The target is ADP-ribose pyrophosphatase from Rhodobacterales.

Target sequence: MRESHGAAGAHRVASATEIVFRRSDMVRAGMTFNGAKLALFIGDRLLVIERDAYPDIPYPGHWDFPGGGREGAETPETCALRETEEEVGLLVQETDLVWRRSYARPNGVVWFFAAHLPAKRERDIRLGDEGQSWALVRPEWYIAHDLAVPHFADYLQAYLSHRGTIGA

Starting minibinder sequence: MSDLDSPEVVHGRLPAPVREAKTAIADLQVLINELRDELSRAERRAHAAQIRRLIAALGPDFPSAHARLRALYRALMGEDID

Structure prediction before any mutation:
Amino acid sequence: MRESHGAAGAHRVASATEIVFRRSDMVRAGMTFNGAKLALFIGDRLLVIERDAYPDIPYPGHWDFPGGGREGAETPETCALRETEEEVGLLVQETDLVWRRSYARPNGVVWFFAAHLPAKRERDIRLGDEGQSWALVRPEWYIAHDLAVPHFADYLQAYLSHRGTIGA
Amino acid sequence: MSDLDSPEVVHGRLPAPVREAKTAIADLQVLINELRDELSRAERRAHAAQIRRLIAALGPDFPSAHARLRALYRALMGEDID
């Protein structure tokens, strides 16, 4: 389901236990989370960040989404938006978020969001402290790429399937 | 090849001094992982001097790269860089 629920996979309660939440729902009721990622579209292209290639980090040199670990008591939305500004210099509003899902991973819950900005925002992109480069790519490129982070490719596919189902 | 090489794909990269520092960090980490106990005192001092130059070249804006350089210095010299 790549329809709406908190379940993904499949069936939809896949390898990661999916929980579908709206921002005003039970997610805010004290659930913990490790981090948040944002599938950010600038026009019709997906913004991705090339991870640093240090030998001791996960997924060195892989293509990743803006996002990172929770700081303090912030909400998943605040985490994703803060990290997006830090990593690529873009101010994204909570009202820009059109998709939100949580995924249980071996080391904690990760939130995955999607947002769309006008193509002109490309000129505002500035790479921050982490990462080597950024690119604007077709989402199909990411999903098929050998250096995509595999579970983020799956999460992106779930979002794209949802949009195809409801036209949004 | 991929969308990355096509005219339709937009890329941005870090400034050259920062990219060079990140490459040096990765190389030093491999060196220390493989040769830590084999480096002479003179070699350790040369790499420590390189680390100091990289920190100076980065300036203040790259705290994760700074943290890695400080950790590499500690691994080489047995003491913090300060």
């Amino acid at each position: 389901m790549r329809e709406s629920h908190g379940a993904a996979g499949a069936h939809r309660v896949a390898s990661a236990t999916e929980i579908v939440f709206r921002r005003s729902d039970m997610v805010r009721a004290g659930m913990t989370f490790n981090g948040a990622k944002l599938a950010l579209f600038i026009g019709d292209r997906l913004l991705v960040i090339e991870r640093d290639a240090y030998p001791d980090i996960p997924y060195p040199g892989h293509w990743d989404f803006p996002g990172g670990g929770r700081e303090g008591a912030e909400t998943p939305e605040t985490c994703a938006l803060r990290e997006t500004e830090e990593e690529v210099g873009l101010l994204v509003q909570e009202t820009d978020l059109v998709w939100r899902r949580s995924y249980a991973r071996p080391n904690g819950v990760v939130w995955f969001f999607a947002a769309h900005l006008p193509a002109k925002r490309e000129r505002d992109i500035r790479l921050g402290d982490e990462g080597q480069s950024w690119a604007l790519v077709r989402p199909e490129w990411y999903i098929a790429h050998d250096l995509a982070v595999p579970h983020f490719a799956d999460y992106l596919q779930a979002y794209l399937s949802h949009r195809g189902t409801i036209g949004a | 090849m991929s969308d990355l090489d096509s005219p339709e794909v937009v890329h941005g990269r870090l400034p050259a001094p920062v990219r060079e520092a990140k490459t040096a960090i990765a190389d030093l980490q491999v060196l220390i992982n493989e040769l830590r106990d084999e480096l002479s005192r003179a070699e350790r001092r040369a790499h420590a001097a390189q680390i100091r130059r990289l920190i100076a070249a980065l300036g203040p804006d790259f705290p994760s790269a700074h943290a890695r350089l400080r950790a590499l210095y500690r691994a080489l010299m047995g003491e913090d860089i300060d």

Every structure and outcome described here comes from prediction, and none rests on a measured affinity.

The first step takes the starting design as the template and makes p.Pro63Arg, in the binder's third helix, where the proline rests against the target's Asp129. Predicted binding is essentially unchanged. The arginine hydrogen-bonds to Asp129 through its backbone, which proline cannot do as a donor, but forms no salt bridge. Elsewhere, binder Asp3 slips off target Trp141. A positive charge placed near an aspartate apparently earns little without pairing with it, and the template keeps Pro63.

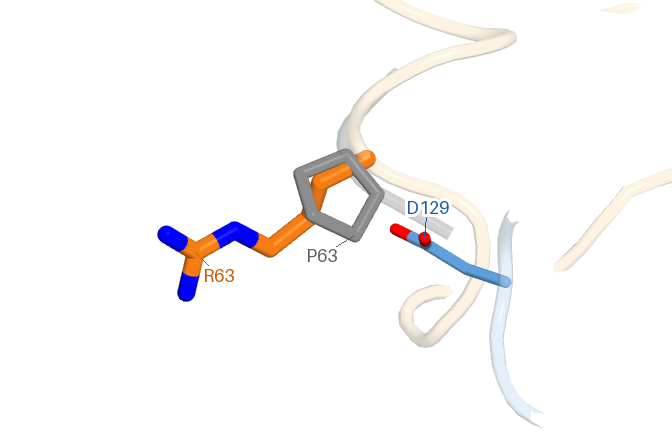
The change p.Pro63Arg beside target Asp129, with the old side chain in gray, the new one in orange and target residues in blue. Only one of the repeated predictions is pictured each time, with dashes for its possible hydrogen bonds; only those that persist from model to model count as bonds in the text.

Next comes p.Lys22Tyr, in the binder's first helix. The lysine lies against target Asp52, forms a salt bridge with it, and hydrogen-bonds to the backbone of target Asp129 and Gly131. Predicted binding is sharply reduced. The variant cannot be placed reliably on the target, so there are no new contacts to read. Lysine's flexible chain brings a positive charge to a cluster of oxygens from two target loops, and a rigid, neutral ring probably cannot do that job. Lys22 stays.

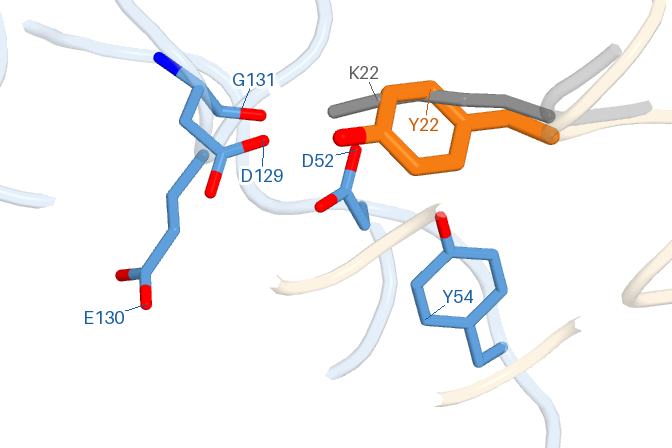
The change p.Lys22Tyr, with the variant laid onto the template's pose, near target Asp52, Tyr54, Asp129, Glu130 and Gly131.

Farther along the same helix, p.Gln29Asp replaces a glutamine that leans on target Pro55. Here predicted binding is reduced. The aspartate still meets Pro55, but its carboxylate sits close to that of target Asp56, and binder Asp3 again loses Trp141. Repulsion between the neighboring acids is the likely cost, and the change is dropped.

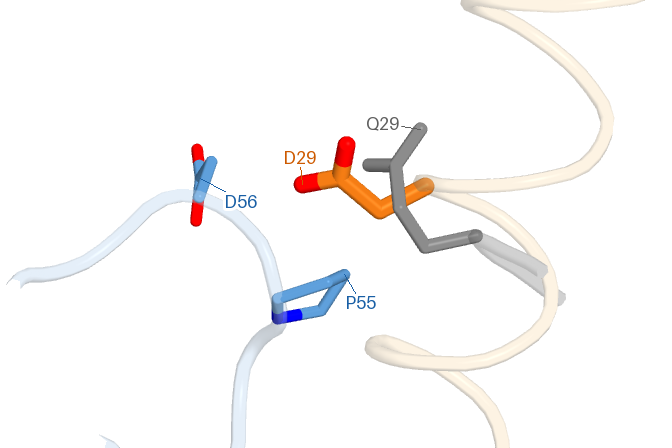
The change p.Gln29Asp with target Pro55 and Asp56.

The step p.His11Gly removes a side chain from the binder's strand, which pairs with the target strand carrying Trp134 and Leu136. The histidine sits against target Ala135. Predicted binding is improved. Glycine only grazes Trp134 and Ala135, but near the binder's N-terminus Asp3 gains hydrogen bonds to target Trp63 and His145 and settles against the latter. Removing the ring may let this end of the binder seat more comfortably, although the local contacts alone do not explain the gain. This variant becomes the template.

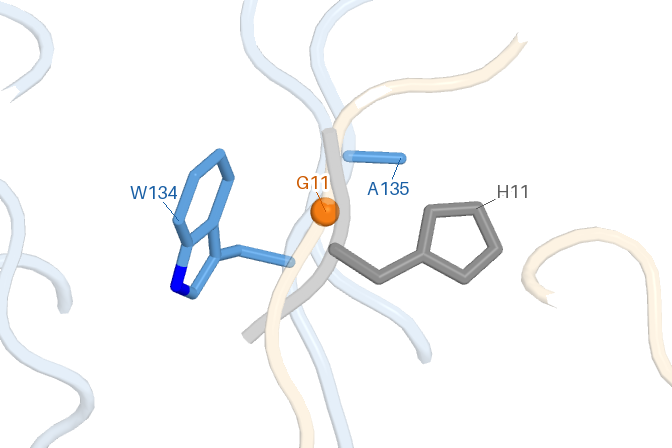
The change p.His11Gly with target Trp134 and Ala135.

In the loop leading into that strand, p.Glu8Arg reverses a charge. Binder Glu8 forms a salt bridge with target Arg138 in the starting design, but has no consistent partner in the current template. The result is reduced predicted binding. The new arginine lies against target Arg45, positive beside positive. Binder Val10 picks up target Glu122, while Asp3 loses its hydrogen bonds and its contact with Trp141. The charge repulsion plausibly disturbs the whole N-terminal segment, so even an apparently idle position can do harm. Glu8 is retained.

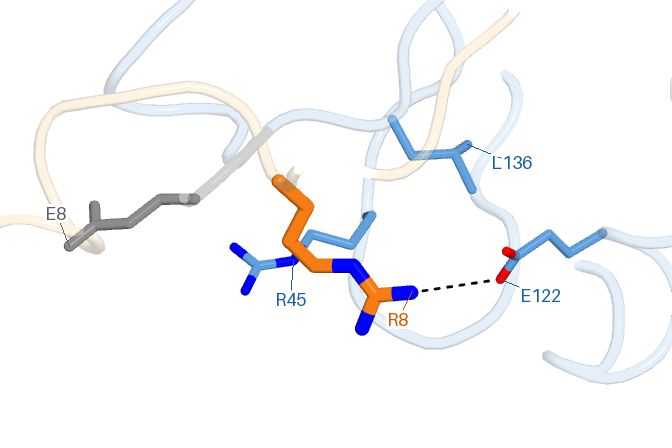
The change p.Glu8Arg with target Arg45, Glu122 and Leu136.

Back on the binder's first helix, p.Val30Leu lengthens a side chain that touches target Pro55. This leaves predicted binding about the same. The leucine makes only glancing contact with the proline, so its extra carbon buys no extra packing. The position seems to lie at the rim of the interface, where either aliphatic residue will do, and the template keeps valine.

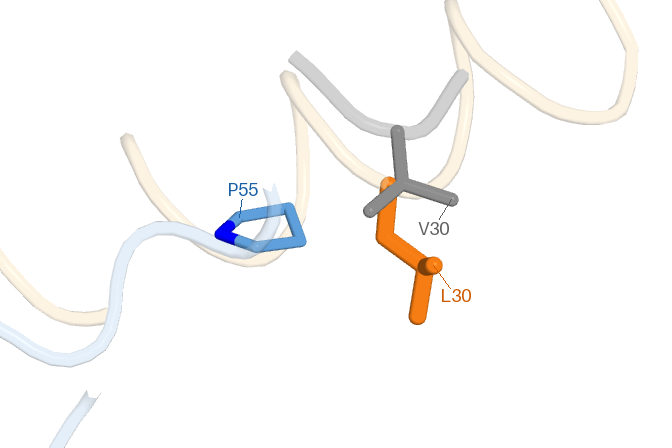
The change p.Val30Leu with target Pro55.

With p.Lys22Phe, the run returns to the binder lysine that links target Asp52 to the backbone of Asp129 and Gly131. Predicted binding is greatly reduced. Phenylalanine just brushes Asp52 and supplies neither the salt bridge nor the hydrogen bonds. Binder Val10 also loses target Trp134, and binder Ser64 loses its backbone hydrogen bond to Asp129. Taken with the tyrosine result, this suggests that the site needs the lysine's charged amino group, though ring bulk may add to the damage. The change is discarded.

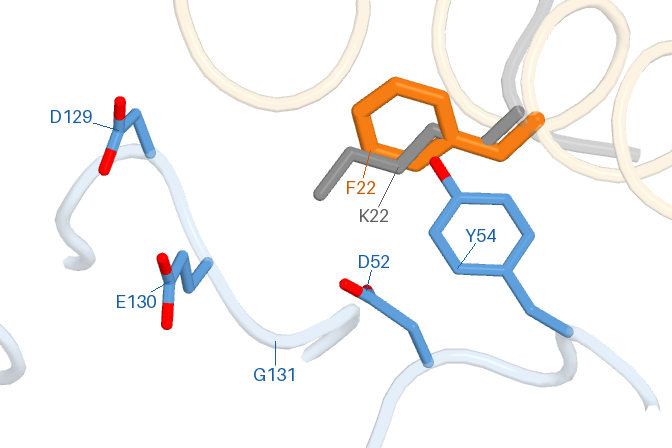
The change p.Lys22Phe with target Asp52, Tyr54, Asp129, Glu130 and Gly131.

The change p.Val9Thr swaps a methyl for a hydroxyl just before the binder's strand, where the valine lightly contacts target Ala135, Leu136, Val137 and Trp141. Predicted binding comes out reduced. Threonine stays loosely near Ala135 and Leu136, but trades Val137 and Trp141 for Arg45. Binder Lys22 gains a contact with target Tyr54, while Asp3 gives up its hydrogen bonds and Trp141. Since the two side chains have nearly the same shape, the likely problem is a polar group in a mostly nonpolar setting. Val9 remains.

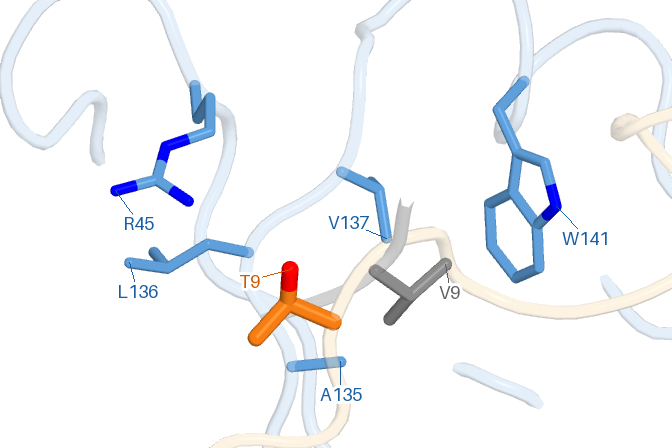
The change p.Val9Thr with target Arg45, Ala135, Leu136, Val137 and Trp141.

In the binder's third helix, p.Ser64Ala takes the hydroxyl off a residue whose backbone hydrogen-bonds to target Asp129. This step reduces predicted binding. Alanine keeps that bond, and the contacts that disappear are distant ones, from binder Asp3 to target Trp63, Trp141 and His145. Serine near the start of a helix often helps set the local geometry, which may matter here, but the contacts give no direct explanation. The template keeps Ser64.

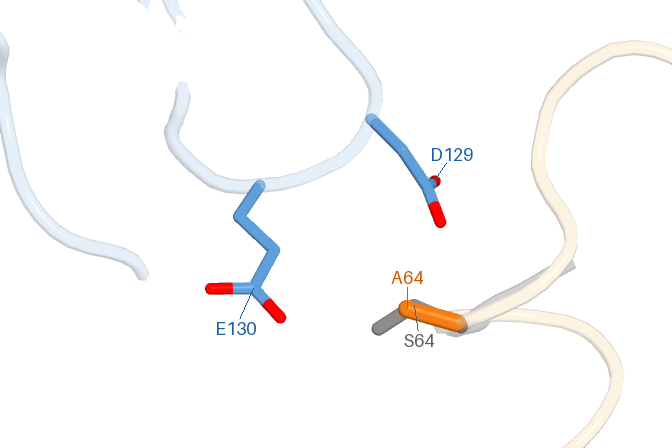
The change p.Ser64Ala with target Asp129 and Glu130.

Binder Asp3 itself is the subject of p.Asp3Arg. In the template it hydrogen-bonds to target Trp63 and His145 and nestles against both, as well as Trp141. Predicted binding is reduced. The arginine finds no lasting partner, and although binder Glu8 gains contact with target Arg138, Val10 loses Trp134. A short carboxylate can accept hydrogen bonds from tryptophan and histidine rings, whereas arginine is a long donor and probably suits this spot in neither reach nor chemistry. Asp3 is kept.

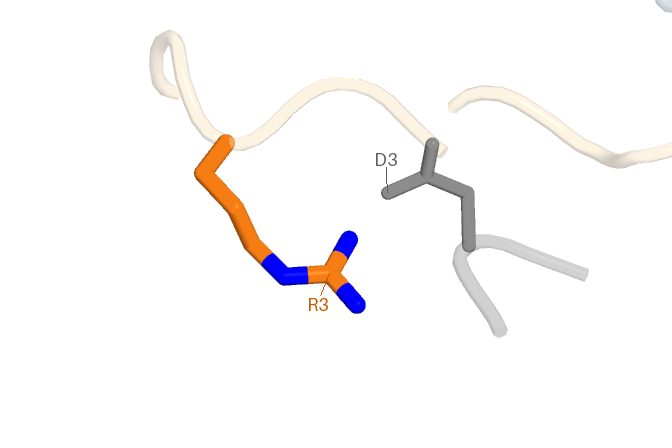
The change p.Asp3Arg, with the old binder laid onto the new pose and no target residue close enough to be drawn.

Just past the binder's strand, p.Leu14His replaces a leucine that lies against target Leu127 and Gln132 and shares a backbone hydrogen bond with Gln132. The outcome is improved predicted binding. Histidine preserves the packing with both residues, and while the backbone bond to Gln132 is no longer seen, its side chain hydrogen-bonds to the backbone of target Gly128 and Gly131. Glycine-rich loops leave their main chain accessible, and the imidazole appears to exploit that while still covering the surface that leucine did. His14 joins Gly11 in the template.

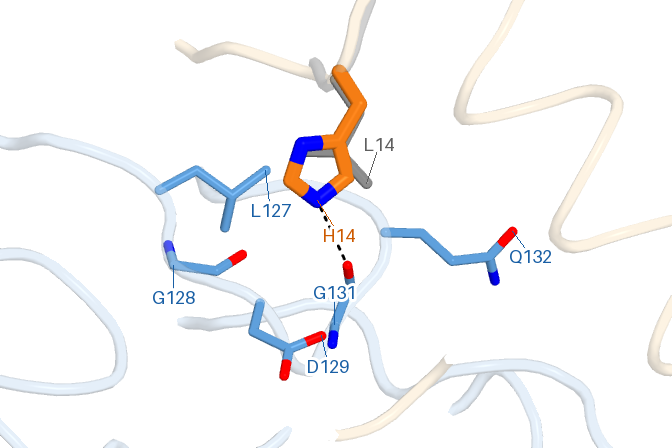
The change p.Leu14His with target Leu127, Gly128, Asp129, Gly131 and Gln132.

Within the strand, p.Val10Asp alters a binder residue whose side chain rests on target Trp134 and whose backbone pairs with target Leu136. Predicted binding is drastically reduced. No dependable bound arrangement emerges, so the reason has to be inferred from the template. Aspartate is a poor strand former, and it would put a charge against the tryptophan, not far from target Glu122. Side-chain packing and strand pairing may well be lost together. The template holds on to Val10.

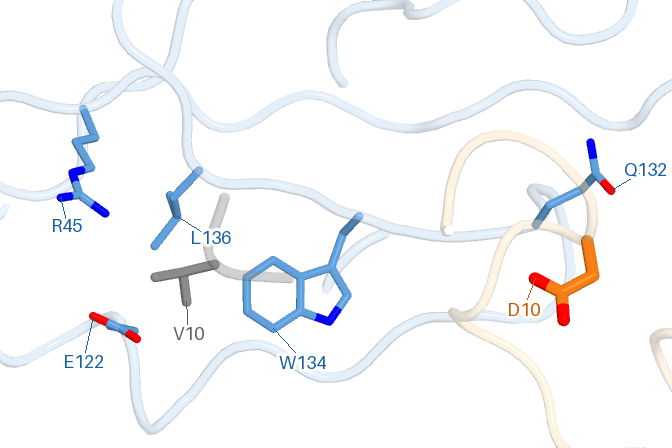
The change p.Val10Asp, with the variant laid onto the template's pose, near target Arg45, Glu122, Gln132, Trp134 and Leu136.

At the strand's other end, p.Arg13Ile replaces a binder arginine that only skims target Leu127, Gln132 and Ser133. Predicted binding is effectively unchanged. Isoleucine skims the same residues, suggesting that neither side chain contributes much. Binder Lys22 gains target Tyr54, and Asp3 loses its hold on Trp63 and His145. That this loss comes without a net penalty is a reason for caution in using Asp3 to explain other steps. Arg13 stays in place.

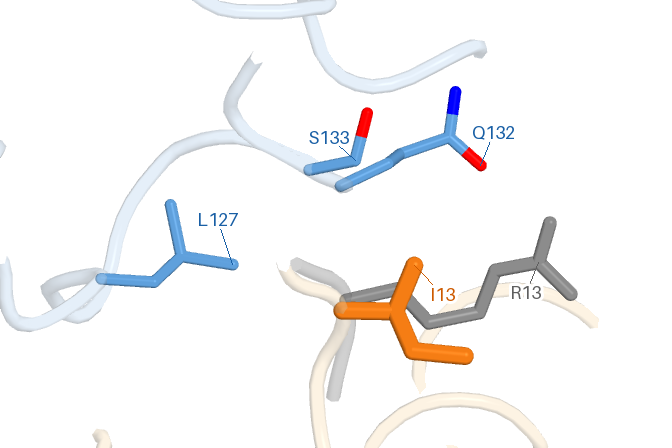
The change p.Arg13Ile with target Leu127, Gln132 and Ser133.

The step p.Ile25Trp enlarges a residue of the binder's first helix that sits against target Tyr54. There follows a large reduction in predicted binding. The prediction does not settle on a trustworthy complex. In the template, Tyr54 is already surrounded by binder Ile25, Ala26 and Arg68, so an indole probably has no room without pushing the partners apart or disturbing the binder's own helices. Ile25 is retained.

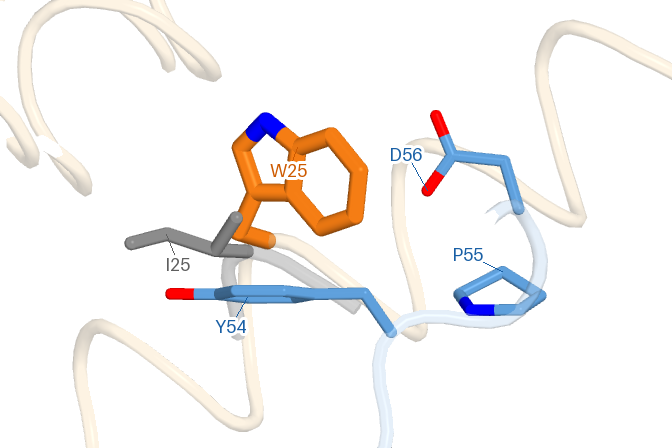
The change p.Ile25Trp, near target Tyr54, Pro55 and Asp56.

On the binder's third helix, p.Ala65Asn adds an amide where alanine makes slight contact with target Tyr54 and Asp129. Predicted binding stays much as it was. The asparagine does form a hydrogen bond to Tyr54, but that bond may only repay the cost of stripping water from the polar groups and fixing the side chain in place. The template keeps alanine.

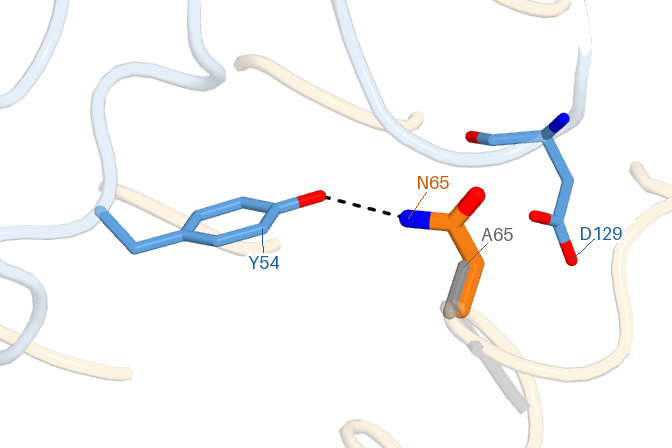
The change p.Ala65Asn with target Tyr54 and Asp129.

The change p.Gln29Val revisits the binder's first helix, where the glutamine now contacts both target Pro55 and Asp56. Predicted binding is improved. Valine touches the same residues, so new partners do not account for the gain. A compact nonpolar side chain probably fits the proline ring better and has less freedom to lose on binding. It also carries no charge to repel Asp56, consistent with the poorer result for aspartate here. Val29 enters the template.

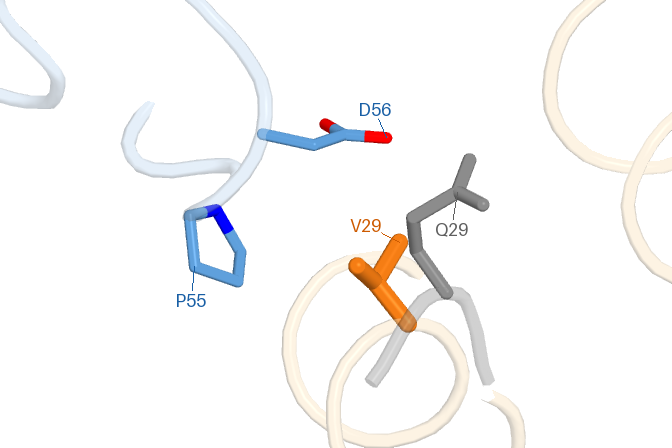
The change p.Gln29Val with target Pro55 and Asp56.

That template is the best design of the run. It carries p.His11Gly, p.Leu14His and p.Gln29Val, its predicted binding is greatly improved over the starting design, and its interface is modelled with confidence.

Final minibinder sequence: MSDLDSPEVVGGRHPAPVREAKTAIADLVVLINELRDELSRAERRAHAAQIRRLIAALGPDFPSAHARLRALYRALMGEDID

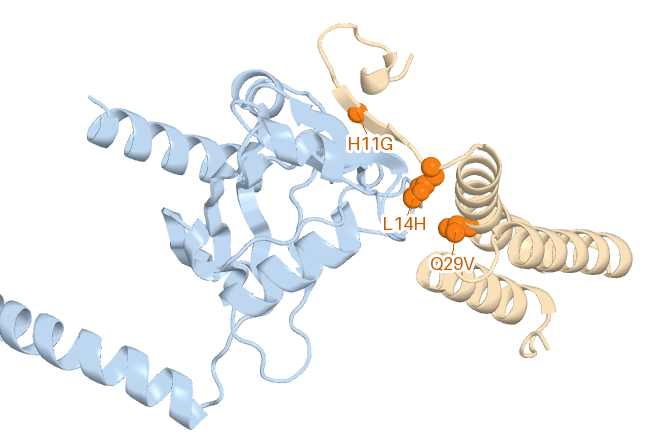
The whole final complex, with the target in pale blue, the binder in pale orange and the side chains that differ from the start as orange spheres.

The predictions favor a binder that pairs a strand with the target's Trp134 to Leu136 segment, through the backbone of binder Val10 and Gly12. That strand does best with nonpolar residues at positions 9 and 10 and with glycine rather than histidine at 11. Ahead of it, binder Asp3 offers a short acceptor to target Trp63 and His145. Beyond it, histidine at 14 both covers target Leu127 and bonds to the backbone of Gly128 and Gly131.

On the binder's helices, the predictions favor lysine at 22, bridging target Asp52 and the Asp129 loop, and modest nonpolar side chains at 25, 26 and 29 against target Tyr54 and Pro55. Serine is preferred to alanine at 64, and binder Arg68, never varied, pairs with target Asp56. Binder positions 13, 30, 63 and 65 tolerate the replacements tried but gain nothing. The things to avoid are aromatic rings at 22, tryptophan at 25, aspartate at 10, a hydroxyl at 9, arginine at 3, and like charges facing target Asp56 or Arg45.